Target, acyl carrier protein from Actinomycetes: MIQESDVIKVLEQVLERELPDVDGGTRLLEELSLDSTAVLEVLMAIEESLGVSFDPEDLEPQHLNSVSALTEFVRNQN
Starting binder, a nanobody, numbered like the target sequentially along the chain shown: QVQLVESGGGLVQAEGSLRLSCLVSGDNFNPLAIGWYRQAPGKQREFVARINILGGIKYADSVRGRFTISKDNSKKTLYLQMGSLQPEDTAVYYCRLEGVGSYWGQGTQVTVSS

Predicted structure:
């Protein structure tokens, strides 16, 4: 089962830094300052690193609100 | 800084068609999501249609098959083609863009007469 820690490791890879204070409640845009390009890079890295194939029609804005929301979305993809 | 300007609203008879436009000014026109919402008198604002960052499109059940959302990246413009309009579609229609922040346009009135 994909964990929040797995998603955080992908975030660290894309941002090229450690994120020791990030947890499930951390907001992706406001606290990690991700722009649209970085969000797309994170989504692509999740597919590659965690072996998930996203259905584009399933993605909704609230899935990108926090680490927890993104992790839950990732868990629901096949 | 992003600004959204809707246009194309107006008065149309039932079964008619209307095309709404939303011009996005500011930075890169590649948001996390961009779409349309509407608010009828006395009701809460409701989702109509959205295109997300992965290119996925969703419609509210009440408009599926009648409305088509699209965008033209070169013109930084989002469209909503509305067909088979009914009086229940009467509302102020808002463009919304999700990026680093959430932005709304001022809205454009659509009135469908019977």
């Amino acid at each position: 089962m994909i964990q929040e820690s797995d998603v955080i490791k992908v975030l660290e890879q894309v941002l090229e830094r450690e994120l020791p204070d990030v947890d499930g409640g951390t907001r992706l845009l406001e606290e990690l300052s991700l722009d649209s390009t970085a969000v797309l890079e994170v989504l692509m890295a999740i597919e590659e690193s965690l072996g998930v194939s996203f259905d584009p029609e399933d993605l909704e804005p609230q899935h990108l609100n926090s680490v927890s929301a993104l992790t839950e979305f990732v868990r629901n993809q096949n | 800084q992003v600004q959204l300007v809707e246009s194309g609203g107006g008065l149309v008879q039932a079964e008619g068609s209307l095309r709404l436009s939303c011009l996005v000014s500011g930075d890169n026109f590649n948001p996390l999501a961009i779409g349309w919402y509407r608010q009828a008198p006395g009701k809460q604002r409701e989702f109509v249609a959205r295109i997300n960052i992965l290119g996925g499109i969703k419609y509210a059940d009440s408009v599926r098959g009648r409305f088509t959302i699209s965008k033209d990246n070169s013109k930084k413009t989002l469209y909503l083609q509305m067909g088979s309009l009914q009086p229940e579609d009467t509302a102020v229609y808002y463009c919304r863009l999700e990026g680093v922040g959430s932005y709304w346009g001022q809205g454009t009135q659509v009135t469908v007469s019977s």
Nothing here was tested at the bench; the structures and every effect on binding are a model's predictions.

The first round combined two CDR3 mutations, G99Y and G101R. In the starting binder, G99 made only slight contact with target L29, and G101 had no steady contact with the target. For the G99Y and G101R mutant, target binding was predicted to be enhanced, and the pair was carried forward as the baseline. In the model, the Y99 side chain hydrogen-bonded to the backbone of target L34 and S36 and lay against D35, while R101 still had no steady partner. The gain probably came from giving a bare glycine position a large, polar-tipped side chain, although R101 was never separated from it.

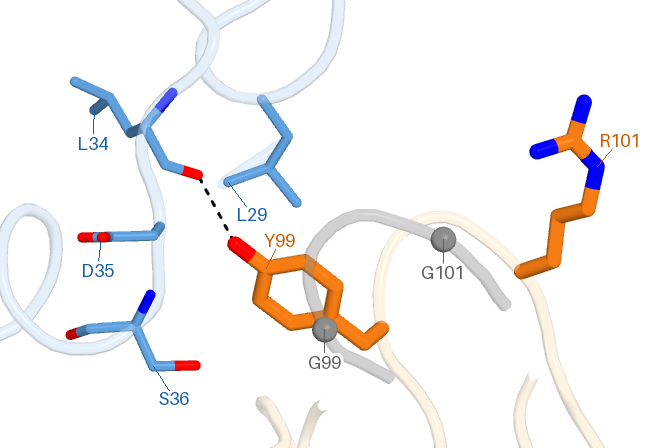
Close-up of G99Y and G101R, with the old side chains in gray, the new ones in orange and target residues L29, L34, D35 and S36 in blue. Here and below, any dashes link polar atoms that lie close in one sampled model; the text counts only contacts that most of the models share.

The second round placed N52Y and L54M together in CDR2. The side chain of N52 hydrogen-bonded to the backbone of target P56 and L59, and L54 rested against target L43, P56 and L59. With N52Y and L54M present, the binder's hold on the target was predicted to loosen by a large margin, so the baseline was kept. The model did not settle on a reliable placement for either new side chain. Tyrosine is much bulkier than asparagine and lacks its amide, which may have cost the hydrogen bonds at 52, but the two mutations were not tested apart.

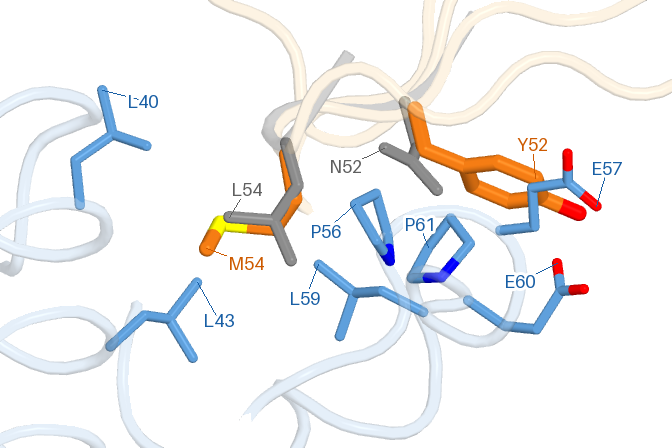
Close-up of N52Y and L54M, laid onto the earlier design's pose, with target residues L40, L43, P56, E57, L59, E60 and P61.

The third round changed CDR1 with N28Q and L32F. N28 had no steady contact with the target, whereas L32 sat against target L29, P61 and L64. Relative to the baseline, N28Q with L32F was predicted to be strongly detrimental to binding the target, and neither mutation was retained. No dependable new contacts could be read from the model. Phenylalanine keeps the hydrophobic character of leucine but is larger and flat, so a poor fit at 32 is a reasonable suspicion; the part played by Q28 is unknown.

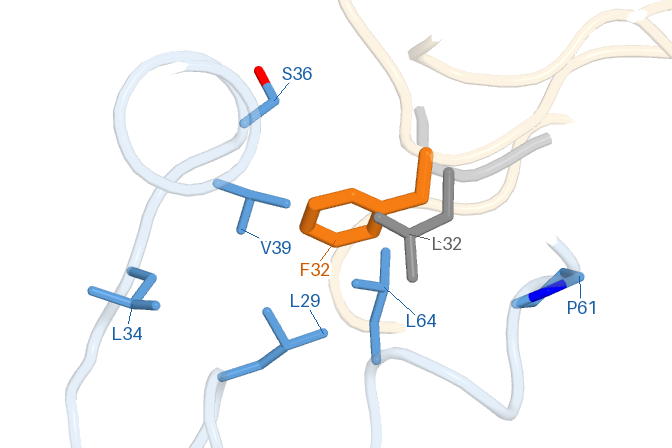
Close-up of L32F, with target residues L29, L34, S36, V39, P61 and L64.

The fourth round made one mutation, L32W, at the same CDR1 position, where leucine touched target L29, P61 and L64. It seemed from the predictions that L32W, placed in the baseline, was very unfavorable to binding, and L32 was restored. The position of W32 against the target remained uncertain. Since this mutation stood alone, the predicted loss belongs to it, and the likely reason is that tryptophan's large ring system is too bulky for the space leucine filled.

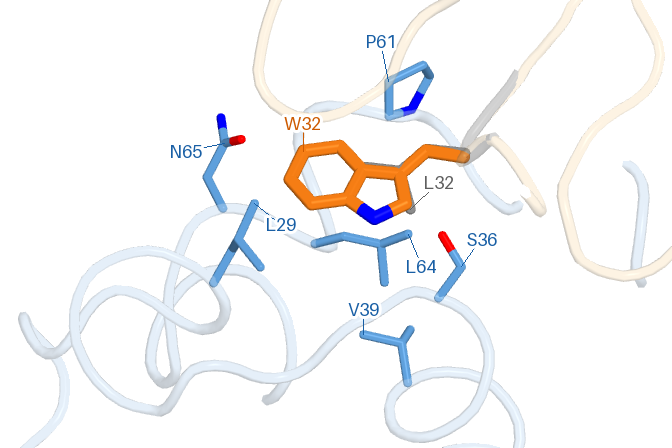
Close-up of L32W, with target residues L29, S36, V39, P61, L64 and N65.

The fifth round joined N30D in CDR1 to L54P in CDR2. The backbone of N30 hydrogen-bonded to target S36, and L54 packed against target L43, P56 and L59. Regarding the target, the variant with N30D and L54P was predicted to be a much worse binder than the baseline, which therefore stood. Neither D30 nor P54 was placed with confidence. Proline is smaller and more rigid than leucine and may have covered less of the hydrophobic surface, though the loss cannot be divided between the two positions.

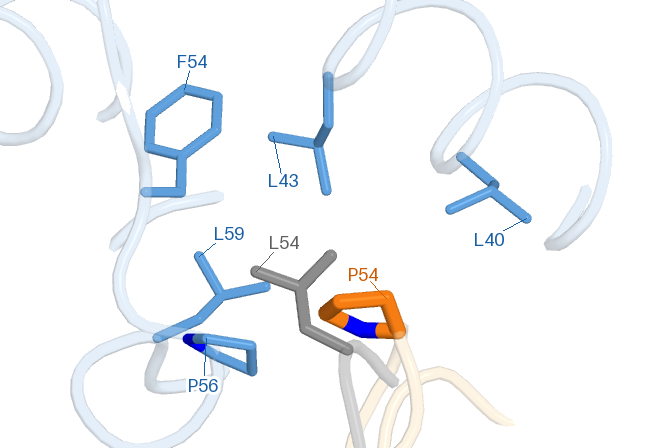
Close-up of L54P, with target residues L40, L43, F54, P56 and L59.

The sixth round paired I53N in CDR2 with E98G in CDR3. I53 lay against target S36, V39 and L40, and E98 made contact with target P61. The predictions made I53N with E98G a severe downgrade to binding, and the baseline did not change. The model offered no trustworthy view of the contacts that replaced the old ones. Asparagine is polar where isoleucine had met target V39 and L40, a plausible source of the loss, but the removal of the E98 side chain may also have contributed.

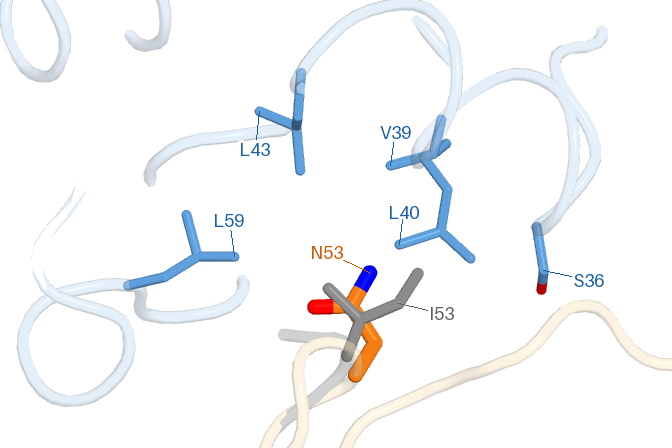
Close-up of I53N, laid onto the earlier design's pose, with target residues S36, V39, L40, L43 and L59.

The seventh round altered CDR3 through E98L and V100K. E98 contacted target P61, and V100 contacted target L29 and E30. For the E98L and V100K mutant, target binding was predicted to be sharply diminished, and both original residues stayed in the baseline. The new side chains had no well-defined positions. Lysine could in principle have attracted target E30, so charge alone does not account for the result; losing the hydrophobic valine beside L29 is one possible cause, and the effect of L98 is unresolved.

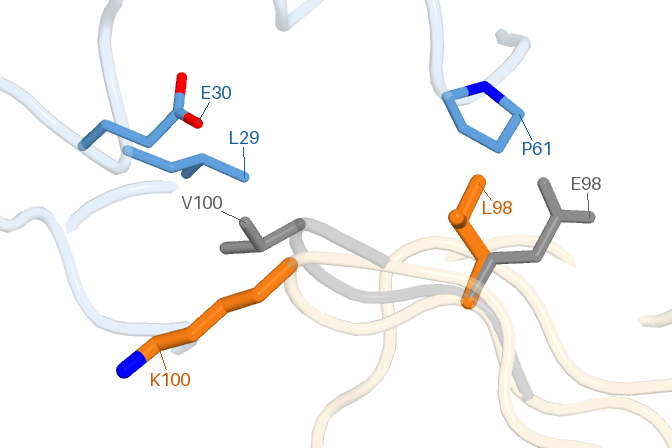
Close-up of E98L and V100K, laid onto the earlier design's pose, with target residues L29, E30 and P61.

The eighth round introduced I53M and K58W, both in CDR2. I53 packed against target S36, V39 and L40, while K58 formed a salt bridge with target E60. With I53M and K58W in place, the binder's hold on the target was predicted to loosen greatly, and the baseline carried on unaltered. No reliable contacts were modelled for M53 or W58. Tryptophan carries no charge and could not have kept the salt bridge to E60, which probably mattered, though methionine at 53 may have added to the loss.

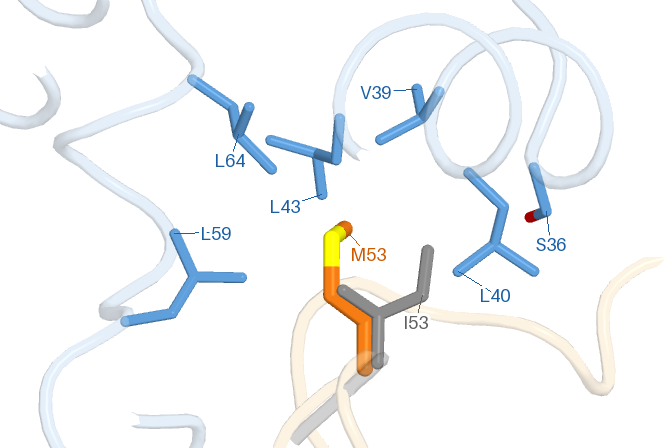
Close-up of I53M, laid onto the earlier design's pose, with target residues S36, V39, L40, L43, L59 and L64.

The ninth round tested Y99I in CDR3. The Y99 side chain hydrogen-bonded to the backbone of target L34 and S36 and packed against D35. Relative to the baseline, Y99I was predicted to be highly detrimental to binding the target, so Y99 was kept. I99 made only slight contact with target L29 and S36. Elsewhere, binder L54 gained contact with target F54, but L32 lost L64, and both A33 and E98 lost P61. Isoleucine's side chain cannot hydrogen-bond, which probably explains at least part of the predicted loss.

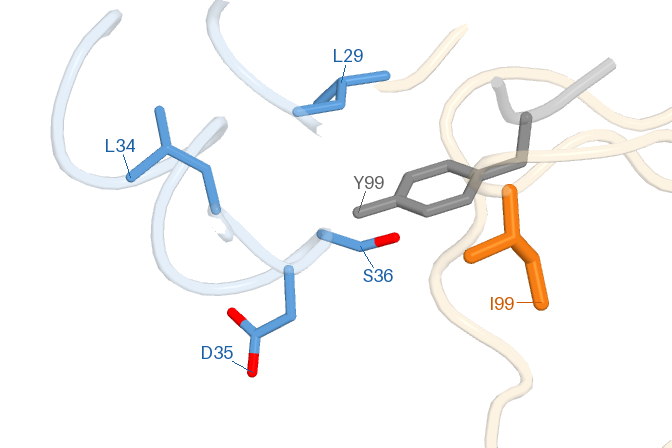
Close-up of Y99I, with target residues L29, L34, D35 and S36.

The tenth round brought together I53V and G56Y in CDR2. I53 lay against target S36, V39 and L40, and binder G56 grazed target P56 and E57. It seemed from the predictions that I53V with G56Y, placed in the baseline, was very unfavorable to binding, and the pair was dropped. The model left the new interactions unclear. Valine is close to isoleucine but smaller, while tyrosine puts a large ring where glycine had no side chain; either change could have been responsible.

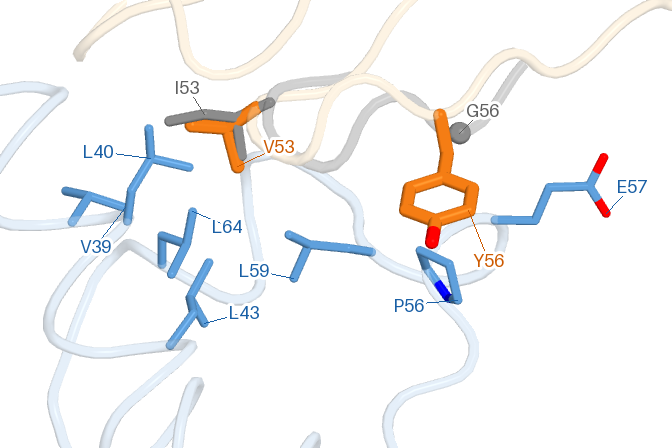
Close-up of I53V and G56Y, with target residues V39, L40, L43, P56, E57, L59 and L64.

The eleventh round made I53T alone, at the CDR2 residue that packed against target S36, V39 and L40. Regarding the target, the I53T variant was predicted to be a much worse binder than the baseline, and I53 remained. The contacts of T53 could not be assigned with confidence. Threonine is smaller and more polar than isoleucine, so weaker hydrophobic contact with V39 and L40 is the likely reason.

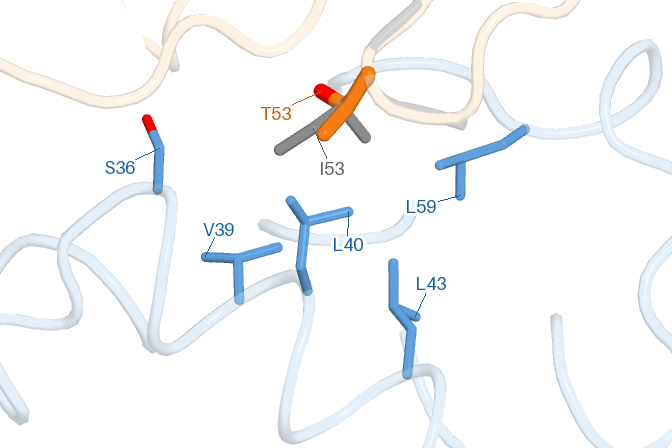
Close-up of I53T, laid onto the earlier design's pose, with target residues S36, V39, L40, L43 and L59.

The twelfth round substituted A33E in CDR1, where the alanine packed against target P61. The predictions made A33E a large upgrade to binding, and E33 entered the baseline. The new side chain still met P61 but lay close to target E60, which has the same negative charge and would ordinarily repel it. Meanwhile, the side chain of binder R50 gained hydrogen bonds to the backbone of target E57 and L59. Those bonds may account for the improvement, since the charge beside E60 does not.

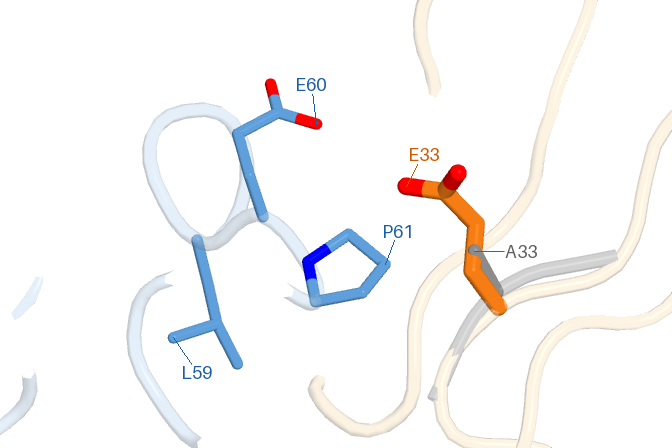
Close-up of A33E, with target residues L59, E60 and P61.

The thirteenth round united L32H in CDR1 with K58Y in CDR2. In the new baseline L32 touched target L29, V39 and L64, and K58 held its salt bridge with target E60. For the L32H and K58Y mutant, target binding was predicted to be severely diminished, leaving the baseline as it was. Neither replacement had a dependable modelled position. Histidine is more polar than leucine and tyrosine lacks lysine's positive charge, so both changes were plausible contributors.

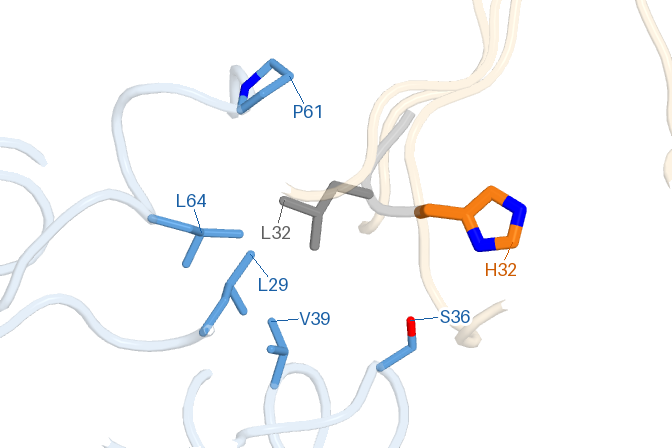
Close-up of L32H, laid onto the earlier design's pose, with target residues L29, S36, V39, P61 and L64.

The fourteenth round coupled N30S in CDR1 with I53P in CDR2. The backbone of N30 hydrogen-bonded to target S36, and I53 packed against target S36 and V39. With N30S and I53P present, the binder's hold on the target was predicted to loosen markedly, and neither was adopted. S30 kept the backbone hydrogen bond and also packed against S36, while P53 gave up S36 and V39 for contact with L59. The lost contacts were thus at 53, which makes proline the likelier culprit without proving it.

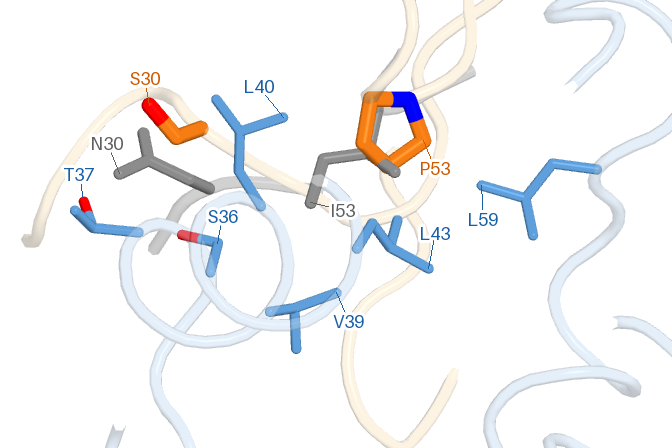
Close-up of N30S and I53P, with target residues S36, T37, V39, L40, L43 and L59.

The fifteenth round cut the same CDR2 residue back with I53A; the isoleucine had packed against target S36 and V39. Relative to the baseline, I53A was predicted to be strongly detrimental to binding the target, and isoleucine was kept. A53 only brushed target L40 and L59. Alanine is probably too small to fill the space isoleucine had occupied.

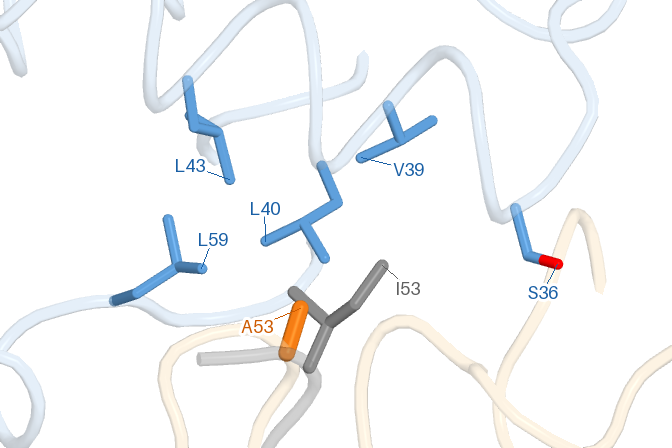
Close-up of I53A, with target residues S36, V39, L40, L43 and L59.

The sixteenth round applied P31A and L32I, neighbors in CDR1. P31 made slight contact with target S36, and L32 packed against target L29, V39 and L64. It seemed from the predictions that P31A with L32I, placed in the baseline, was favorable to binding, and both were carried forward. A31 still grazed S36, while I32 packed against P61 and L64. Binder N30 gained contact with target D35 and exchanged its backbone hydrogen bond to S36 for one from its side chain to the S36 backbone. Contacts were rearranged more than clearly added, so the reason for the gain, and each mutation's share in it, remains open.

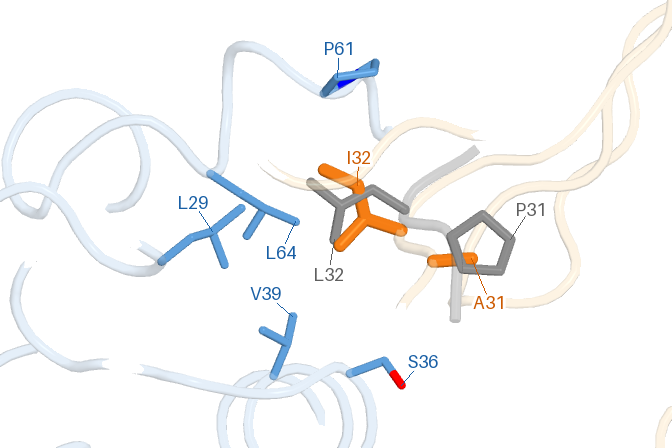
Close-up of P31A and L32I, with target residues L29, S36, V39, P61 and L64.

This last variant was the best of the series and was predicted to bind far better than the starting nanobody. It carried P31A, L32I, A33E, G99Y and G101R.

Best design: QVQLVESGGGLVQAEGSLRLSCLVSGDNFNAIEIGWYRQAPGKQREFVARINILGGIKYADSVRGRFTISKDNSKKTLYLQMGSLQPEDTAVYYCRLEYVRSYWGQGTQVTVSS

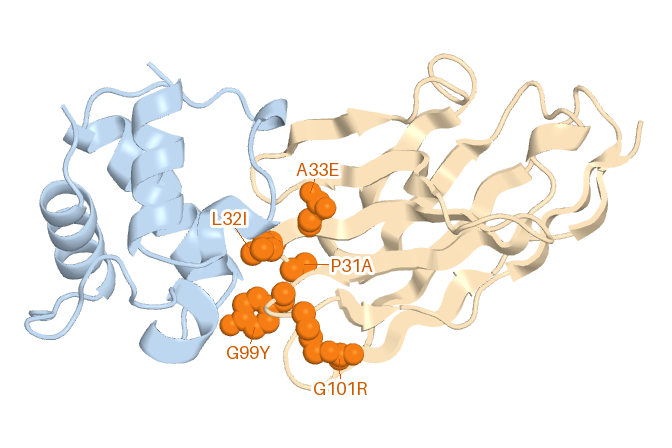
The whole final complex, with the target in pale blue, the binder in pale orange and the side chains that differ from the start as orange spheres.

Taken together, the predictions favored a binder that meets this target's hydrophobic surface with well-sized aliphatic side chains and surrounds it with specific polar contacts. Position 53 had the clearest requirement: isoleucine against target S36, V39 and L40. Threonine and alanine each failed there alone, and asparagine, methionine, valine and proline failed in company with other mutations. Position 32 called for leucine or isoleucine; tryptophan was predicted to be harmful by itself, while phenylalanine and histidine were implicated only in pairs.

At position 99, tyrosine was favored for its hydrogen bonding to the target backbone, and replacing it with isoleucine was costly. Position 33 favored glutamate, but its closeness to target E60 makes this a local result, not a general case for placing acid beside acid. R50, never varied, appeared valuable for its salt bridge to E60 and its hydrogen bonds to the backbone of E57 and L59.

Other preferences are less certain because the mutations came in pairs. The predictions were consistent with keeping a positive charge at 58 for E60, asparagine at 52 for the backbone of P56 and L59, leucine at 54 for the surface around L43 and L59, and the original glutamate and valine at 98 and 100. The changes best avoided were small or polar replacements at 53, tryptophan at 32 and the loss of tyrosine at 99.